Client: The target is a DUF2007 domain-containing protein from Phocaeicola paurosaccharolyticus.

Target sequence: MTLKSLPQMQNSYQLAILKSILDDEEIPYFVRNENLSAAYGFIPDFQEELQVSEENYDRAIEIIKKGFPEITIE

Starting nanobody: QVQLVESGGGLVQPGGSLRLSCAASGFTFRHYAMNWYRQVPGQGLEWVTSILRGGKIFYADSVKGRFTVSRDNPKSTVSLQMNSLKPEDTGVYYCMAVDFSGDITSHWGQGTQVTVSS

Backbone model:
């Protein structure tokens, strides 16, 4: 299974909405955290990266384009 | 045949309230996420709030605590109660519907003017 990264959202609300839409549409997504440093006594701030399968990528991109018209996707 | 018609806009003094309504027809309303956007003079389109088909609700920070969105699926309407209005809330308010299933479709209303001024 080949995973592809989705465009990053501009804020946490857009991300939460996107996750809810992907859940509703039964599109599996995977959350990648940049770093988890709990072993060193701190947790750095992170921004979640969502990945989907190659087969679902085009549909997930269209969801973002249609659901978030304020976001520019290249 | 698809139609979204916003209503309830008008002129109000700062601190006042307005209730916007968006009446939908020509599509299966309960399958759509409903959104409010506003066009503020001199600025781009700004997201205000969303209410998903399952009823989950999200607000922009600028309106949280002051605005309340709701939907009435049997009546095919979404409403936006706007309290504690400020001059910066002035703009054209658009209702937007998106069905994310299948071929993704979206529809926009024509907008309703909200003016908050002394």
């Amino acid at each position: 299974m080949t995973l592809k990264s989705l465009p990053q959202m501009q804020n946490s609300y857009q991300l939460a909405i996107l996750k809810s839409i992907l859940d509703d549409e039964e599109i599996p997504y995977f959350v990648r955290n940049e770093n988890l440093s709990a072993a060193y006594g701190f947790i750095p701030d992170f921004q979640e990266e969502l990945q989907v399968s190659e087969e679902n990528y085009d549909r997930a991109i269209e969801i973002i384009k249609k659901g978030f018209p304020e976001i520019t996707i290249e | 045949q698809v139609q979204l018609v916003e209503s309830g806009g008008g002129l109000v003094q700062p601190g006042g309230s307005l209730r916007l309504s968006c009446a939908a027809s020509g599509f299966t309303f309960r399958h759509y996420a409903m959104n409010w956007y506003r066009q503020v003079p001199g600025q781009g389109l700004e997201w205000v709030t969303s209410i998903l088909r399952g009823g989950k609700i999200f607000y922009a920070d600028s309106v949280k605590g002051r605005f309340t969105v709701s939907r009435d699926n049997p009546k095919s309407t979404v409403s936006l109660q706007m309290n504690s209005l400020k001059p910066e809330d002035t703009g054209v308010y658009y209702c937007m519907a998106v069905d994310f299933s299948g071929d993704i479709t979206s529809h926009w209303g024509q907008g309703t003017q909200v003016t908050v001024s002394s």

Consultant: All structures and outcomes here come from computation rather than laboratory measurement.

Client: The first trial swaps in p.Leu52Phe and p.Lys56Asn in the binder's CDR2, and p.Val98Ile in CDR3. What happens?

Consultant: The result is a poorer predicted binder. Phe52 settles against target Ile17 and Ile21, and Ile98 still meets target Lys66. However, Asn56 drops the hydrogen bond to target Ser20, and binder Arg53 loses its salt bridge to target Glu25. These polar losses may outweigh the added packing.

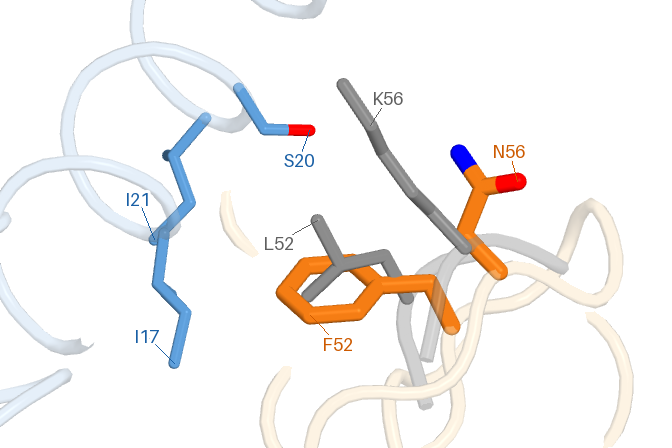
Swaps p.Leu52Phe and p.Lys56Asn, with old side chains gray, new ones orange, and target Ile17, Ser20 and Ile21 blue. The close-ups each come from a single predicted structure, whose polar contacts are dashed; the text follows the consensus of the predictions, so the two can differ.

Client: What about p.Ser101Tyr in CDR3?

Consultant: It is inferior by the score. Ser101's backbone hydrogen-bonds to target Glu25, whereas tyrosine only grazes Glu25 and Arg59. An aromatic ring may suit this charged patch poorly.

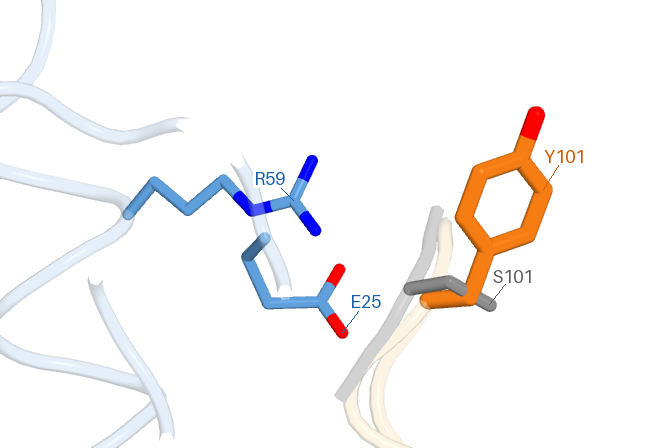
Swap p.Ser101Tyr with target Glu25 and Arg59.

Client: And p.Arg53Phe in CDR2?

Consultant: That makes a poorer predicted binder. Arginine pairs with target Glu25 and hydrogen-bonds to the backbone of Asp24. Phenylalanine finds no lasting contact, which suggests this acidic spot prefers a positive charge.

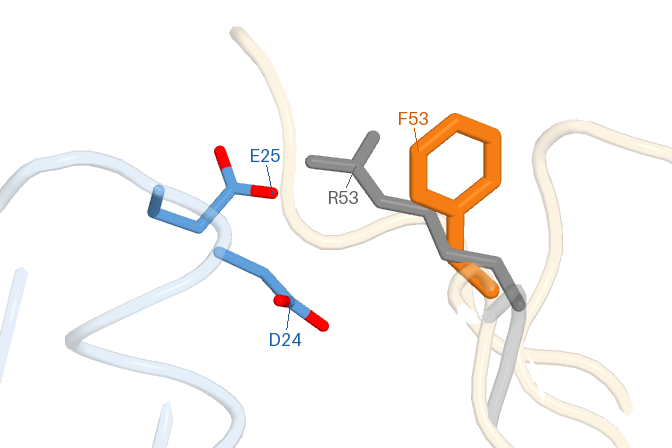
Swap p.Arg53Phe with target Asp24 and Glu25.

Client: How do p.Leu52Ile, p.Val98Tyr and p.Ser106Trp fare together?

Consultant: They are far inferior by the score. In the parent sequence, Val98 rests against target Lys66, which Ser106 just brushes. Large rings might crowd this part of CDR3, but there is no reliable model of the complex to confirm it.

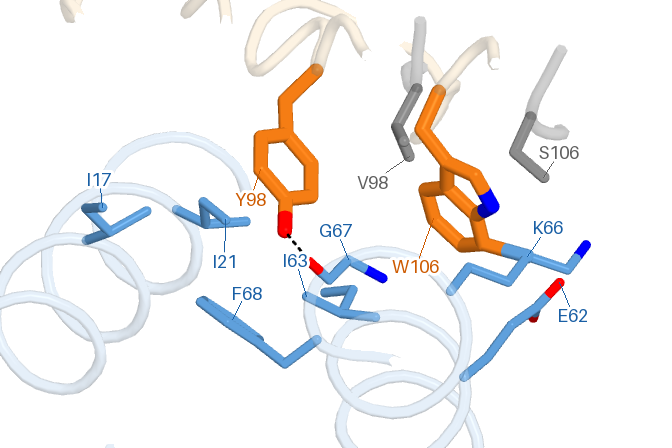
Swaps p.Val98Tyr and p.Ser106Trp with target residues including Ile63, Lys66 and Gly67.

Client: What comes of p.Arg53Leu, p.Tyr59Phe and p.Phe100Val?

Consultant: A much poorer predicted binder, with no dependable placement on the target. Leucine cannot form the salt bridge to target Glu25, and valine is probably too small to replace Phe100 across target Ile21, Glu25, Ile63 and Gly67. The effects cannot be separated.

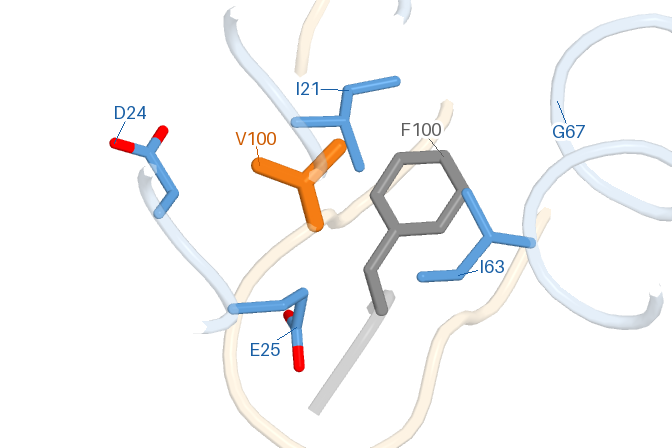
Swap p.Phe100Val with target Ile21, Asp24, Glu25, Ile63 and Gly67.

Client: And p.Phe58Trp with p.Ser101Arg?

Consultant: This is a better predicted binder and becomes the parent sequence. In CDR2, Trp58 keeps the contacts with target Ala16 and Ile17 and also reaches Ser20. Arg101 gives up the backbone hydrogen bond to target Glu25. Wider coverage of the helix may explain the gain, though neither swap is isolated.

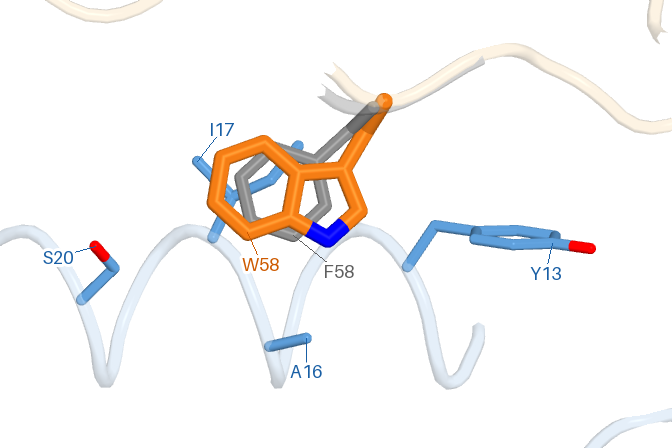
Swap p.Phe58Trp with target Tyr13, Ala16, Ile17 and Ser20.

Client: What do p.Arg53Asn and p.Tyr59Arg do in CDR2?

Consultant: By the score, the pair is far inferior. Short, neutral Asn53 loses the salt bridge to target Glu25, while position 59 only skims target Tyr13 either way. The missing charge pair seems the likelier cause.

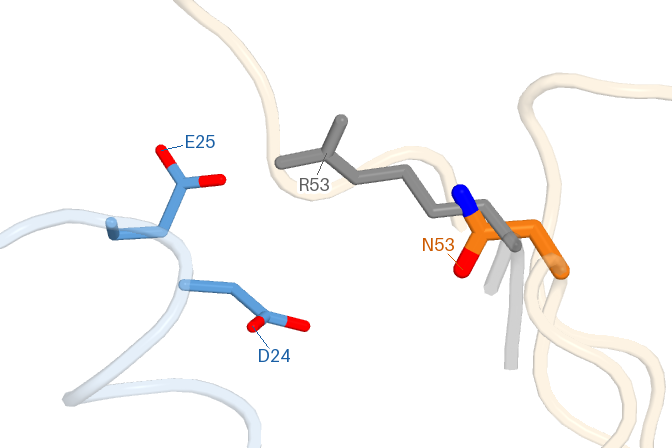
Swap p.Arg53Asn with target Asp24 and Glu25.

Client: How about p.Val98Asn and p.Phe100Lys?

Consultant: They give a much poorer predicted binder, whose position on the target is uncertain. Both replace nonpolar CDR3 side chains with polar ones. Burying lysine's charge where Phe100 meets target Ile21 and Ile63 would probably be costly.

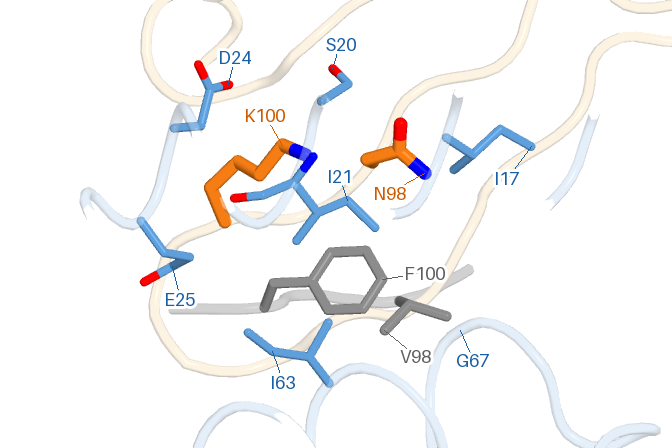
Swaps p.Phe100Lys and p.Val98Asn with target residues including Ile21, Glu25 and Ile63.

Client: The next trial combines p.Leu52Asn, p.Val98Tyr and p.Ile104Ser. How does it compare?

Consultant: It is far inferior by the score, and no trustworthy complex emerges. In CDR3 of the parent sequence, Ile104 lies along target Glu62, Ile63 and Lys66. Serine would cover less of that helix and Tyr98 might crowd it, but both are inferences.

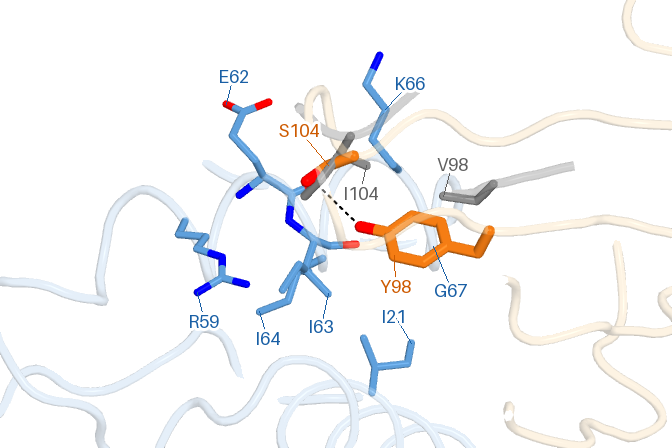
Swaps p.Val98Tyr and p.Ile104Ser with target residues including Glu62, Ile63 and Lys66.

Client: And p.Gly102Tyr alone?

Consultant: It is about level by the score, so the parent sequence stays. Either residue makes only glancing contact with target Arg59, suggesting that this CDR3 position has room for a ring but little to offer it.

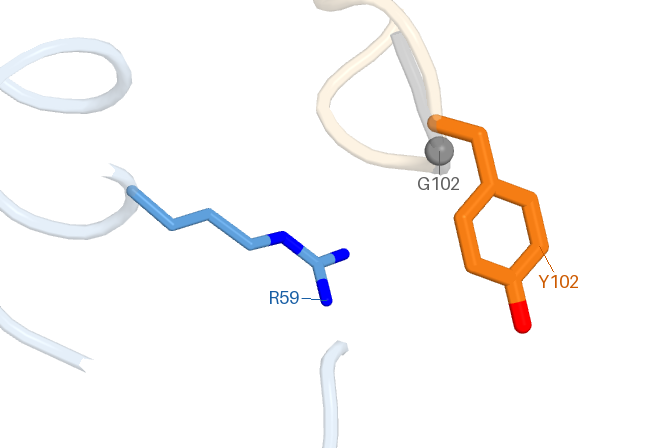
Swap p.Gly102Tyr with target Arg59.

Client: What about p.Ser50Tyr in CDR2?

Consultant: That swap is superior by the score and is carried forward. Serine hardly reaches target Ile17, while tyrosine lies against Ile17 and Gly67 and hydrogen-bonds to the Gly67 backbone. The ring appears to fill unused space between the target's helices.

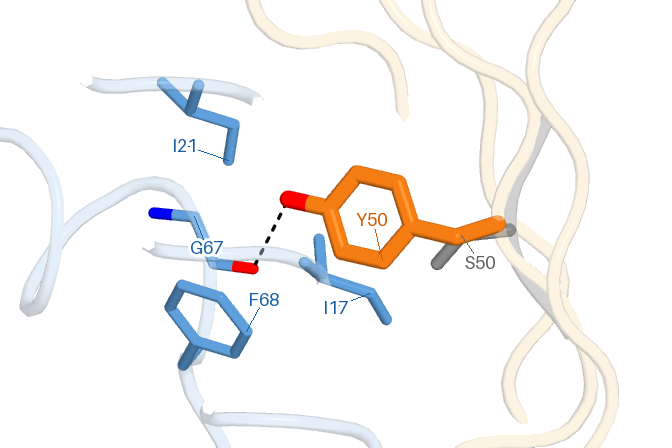
Swap p.Ser50Tyr with target Ile17, Ile21, Gly67 and Phe68.

Client: What follows from p.Leu52Asn, p.Phe100Met and p.Gly102Tyr?

Consultant: A much poorer predicted binder. Asn52 lets go of target Ile21, binder Tyr50 loses its hydrogen bond, and Tyr102 stays peripheral. Met100 keeps the same partners as phenylalanine. A flexible chain may fill that site less well than a ring, but the contacts do not clearly explain so large a drop.

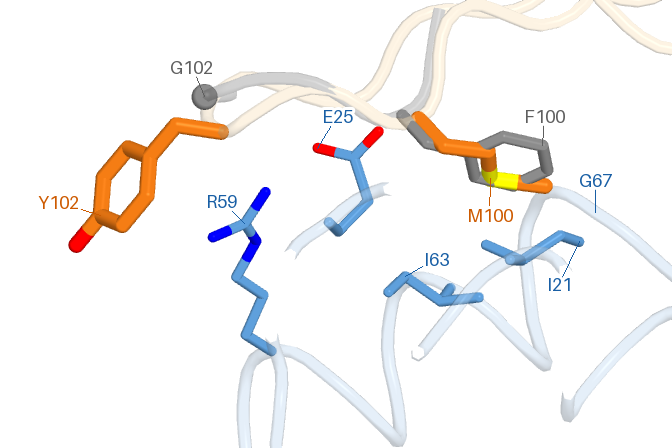
Swaps p.Phe100Met and p.Gly102Tyr with target Ile21, Glu25, Arg59, Ile63 and Gly67.

Client: And p.Arg53Lys, p.Met96Tyr and p.Gly102Arg?

Consultant: Together they make a better predicted binder, the new parent sequence. Lys53 preserves the salt bridge to target Glu25. In CDR3, Tyr96 keeps methionine's contact with target Pro69, leans on Lys66 and hydrogen-bonds to its backbone. This may offset Arg102's like charge near target Arg59 and the backbone hydrogen bonds lost by binder Phe100 and Ile104, although no swap can be credited alone.

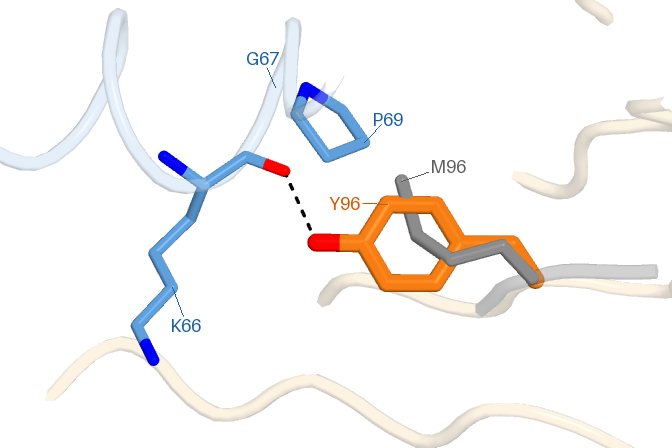
Swap p.Met96Tyr with target Lys66, Gly67 and Pro69.

Client: How does p.Tyr50Trp do?

Consultant: It comes out inferior by the score. Tryptophan still meets target Ile17 and Gly67 but lacks the hydrogen bond, and binder Leu52 comes away from target Ser20 and Ile21. The larger ring may disturb the local fit.

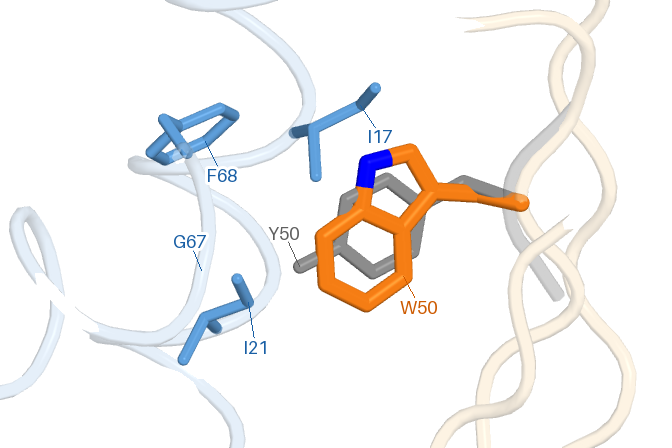
Swap p.Tyr50Trp with target Ile17, Ile21, Gly67 and Phe68.

Client: What about p.Leu52Tyr with p.Tyr96Gln?

Consultant: That is a much poorer predicted binder. Tyr52 and binder Lys53 both gain polar contacts with target Asp24, and Gln96 keeps the hydrogen bond to target Lys66. Yet the ring's packing against Lys66 and Pro69 disappears, and binder Tyr50 leaves target Gly67. The new polar contacts apparently cannot compensate.

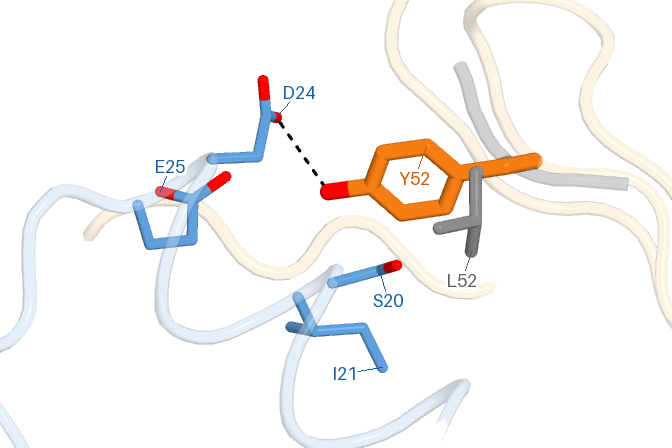
Swap p.Leu52Tyr with target Ser20, Ile21, Asp24 and Glu25.

Client: And p.Tyr50Arg, p.Tyr96Pro and p.Val98Ala?

Consultant: Far inferior by the score, with no credible bound arrangement. The swaps replace side chains that cover target Ile17, Lys66, Gly67 and Pro69, and proline may also distort the strand entering CDR3.

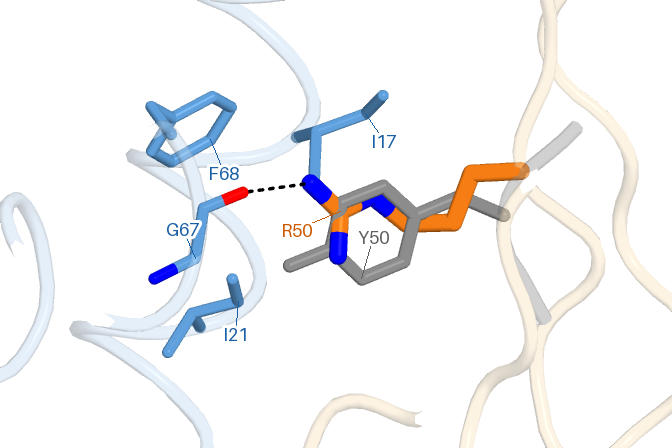
Swap p.Tyr50Arg with target Ile17, Ile21, Gly67 and Phe68.

Client: How do p.Tyr59Arg, p.Tyr96Asn and p.Arg101Ser compare?

Consultant: They yield a poorer predicted binder. Asn96 loses hold of target Lys66 and Pro69, while binder positions 59 and 101 remain marginal. Some framework contacts shift too, but losing the ring at 96 is the likeliest explanation.

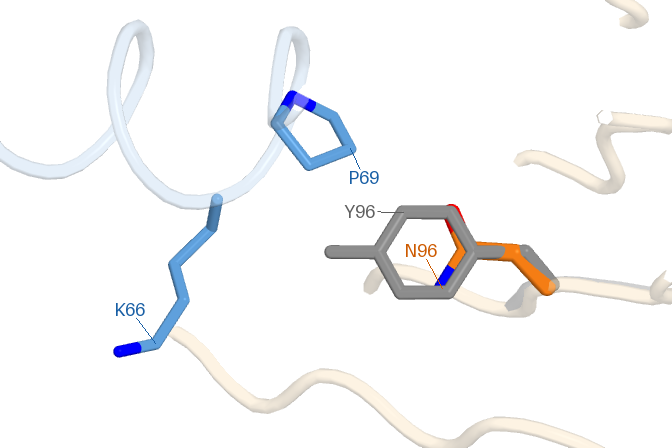
Swap p.Tyr96Asn with target Lys66 and Pro69.

Client: What happens with p.Phe100Lys and p.Ile104Lys?

Consultant: The design is far inferior by the score and cannot be placed reliably. Both original side chains cover target Ile63. Lysines would bring charge onto that nonpolar surface and might be repelled by target Arg59 and Lys66.

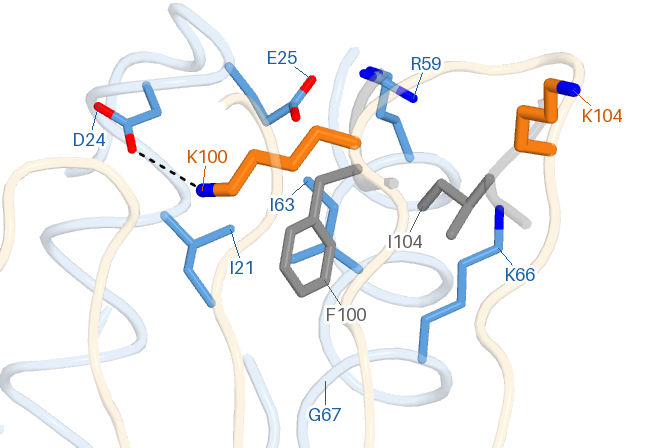
Swaps p.Phe100Lys and p.Ile104Lys with target residues including Ile21, Arg59, Ile63 and Lys66.

Client: And p.Leu52Asn by itself?

Consultant: It is a comparable predicted binder and is not kept. Leucine's packing against target Ser20 and Ile21 gives way to faint contact with Ser20 and Asp24, and binder Tyr50 loses target Gly67. Those contacts seem dispensable here, which points toward the companion swaps in earlier trials containing Asn52.

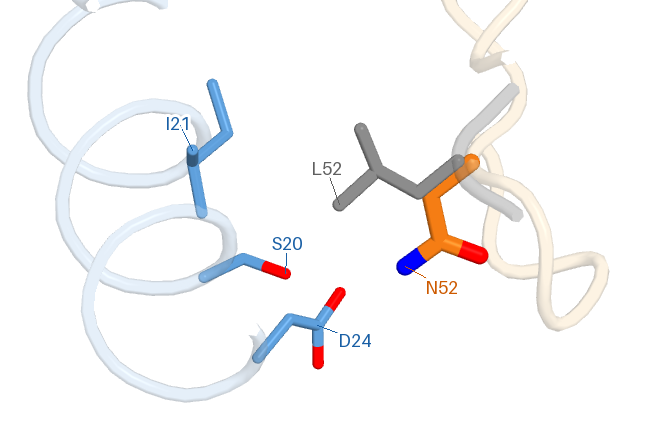
Swap p.Leu52Asn with target Ser20, Ile21 and Asp24.

Client: Which design is best overall?

Consultant: The one carrying p.Ser50Tyr, p.Arg53Lys, p.Phe58Trp, p.Met96Tyr, p.Ser101Arg and p.Gly102Arg. It is a far better predicted binder than the start.

Its sequence is: QVQLVESGGGLVQPGGSLRLSCAASGFTFRHYAMNWYRQVPGQGLEWVTYILKGGKIWYADSVKGRFTVSRDNPKSTVSLQMNSLKPEDTGVYYCYAVDFRRDITSHWGQGTQVTVSS

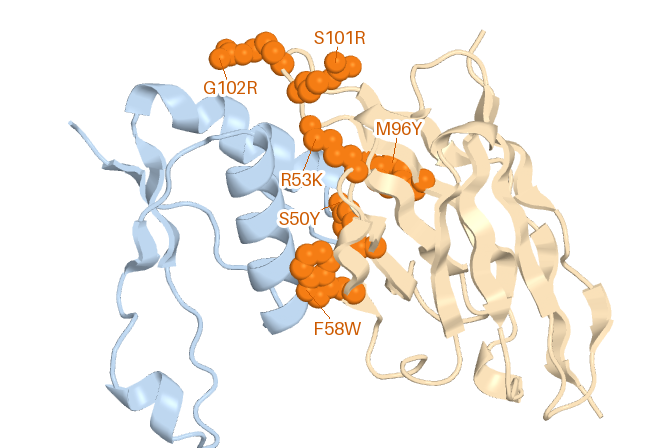
The final complex, with the target pale blue, the binder pale orange and side chains that differ from the start as orange spheres.

Client: What does this target want from a binder?

Consultant: The predictions favor aromatic and nonpolar coverage of its helices. Binder Tyr50, the only improvement isolated by a single swap, spans target Ile17 and Gly67. Binder Trp58 covers target Ala16, Ile17 and Ser20, and binder Tyr96 covers target Lys66 and Pro69. The predictions also favor keeping Phe100 over target Ile21 and Ile63, with compact Val98 and nonpolar Ile104 beside target Lys66.

Binder position 53 does best with a positive side chain facing target Glu25. In the unvaried framework, Tyr37 and Trp108 meet the target's Pro69 loop, while Trp47, Asp61 and Lys64 surround target Tyr13.

Binder positions 52 and 102 appear more tolerant. The predictions argue against a neutral residue at 53, tryptophan at 50 and tyrosine at 101. On the less direct evidence of combined swaps, they also disfavor removing the rings at 96 and 100, enlarging 98 or making 104 polar.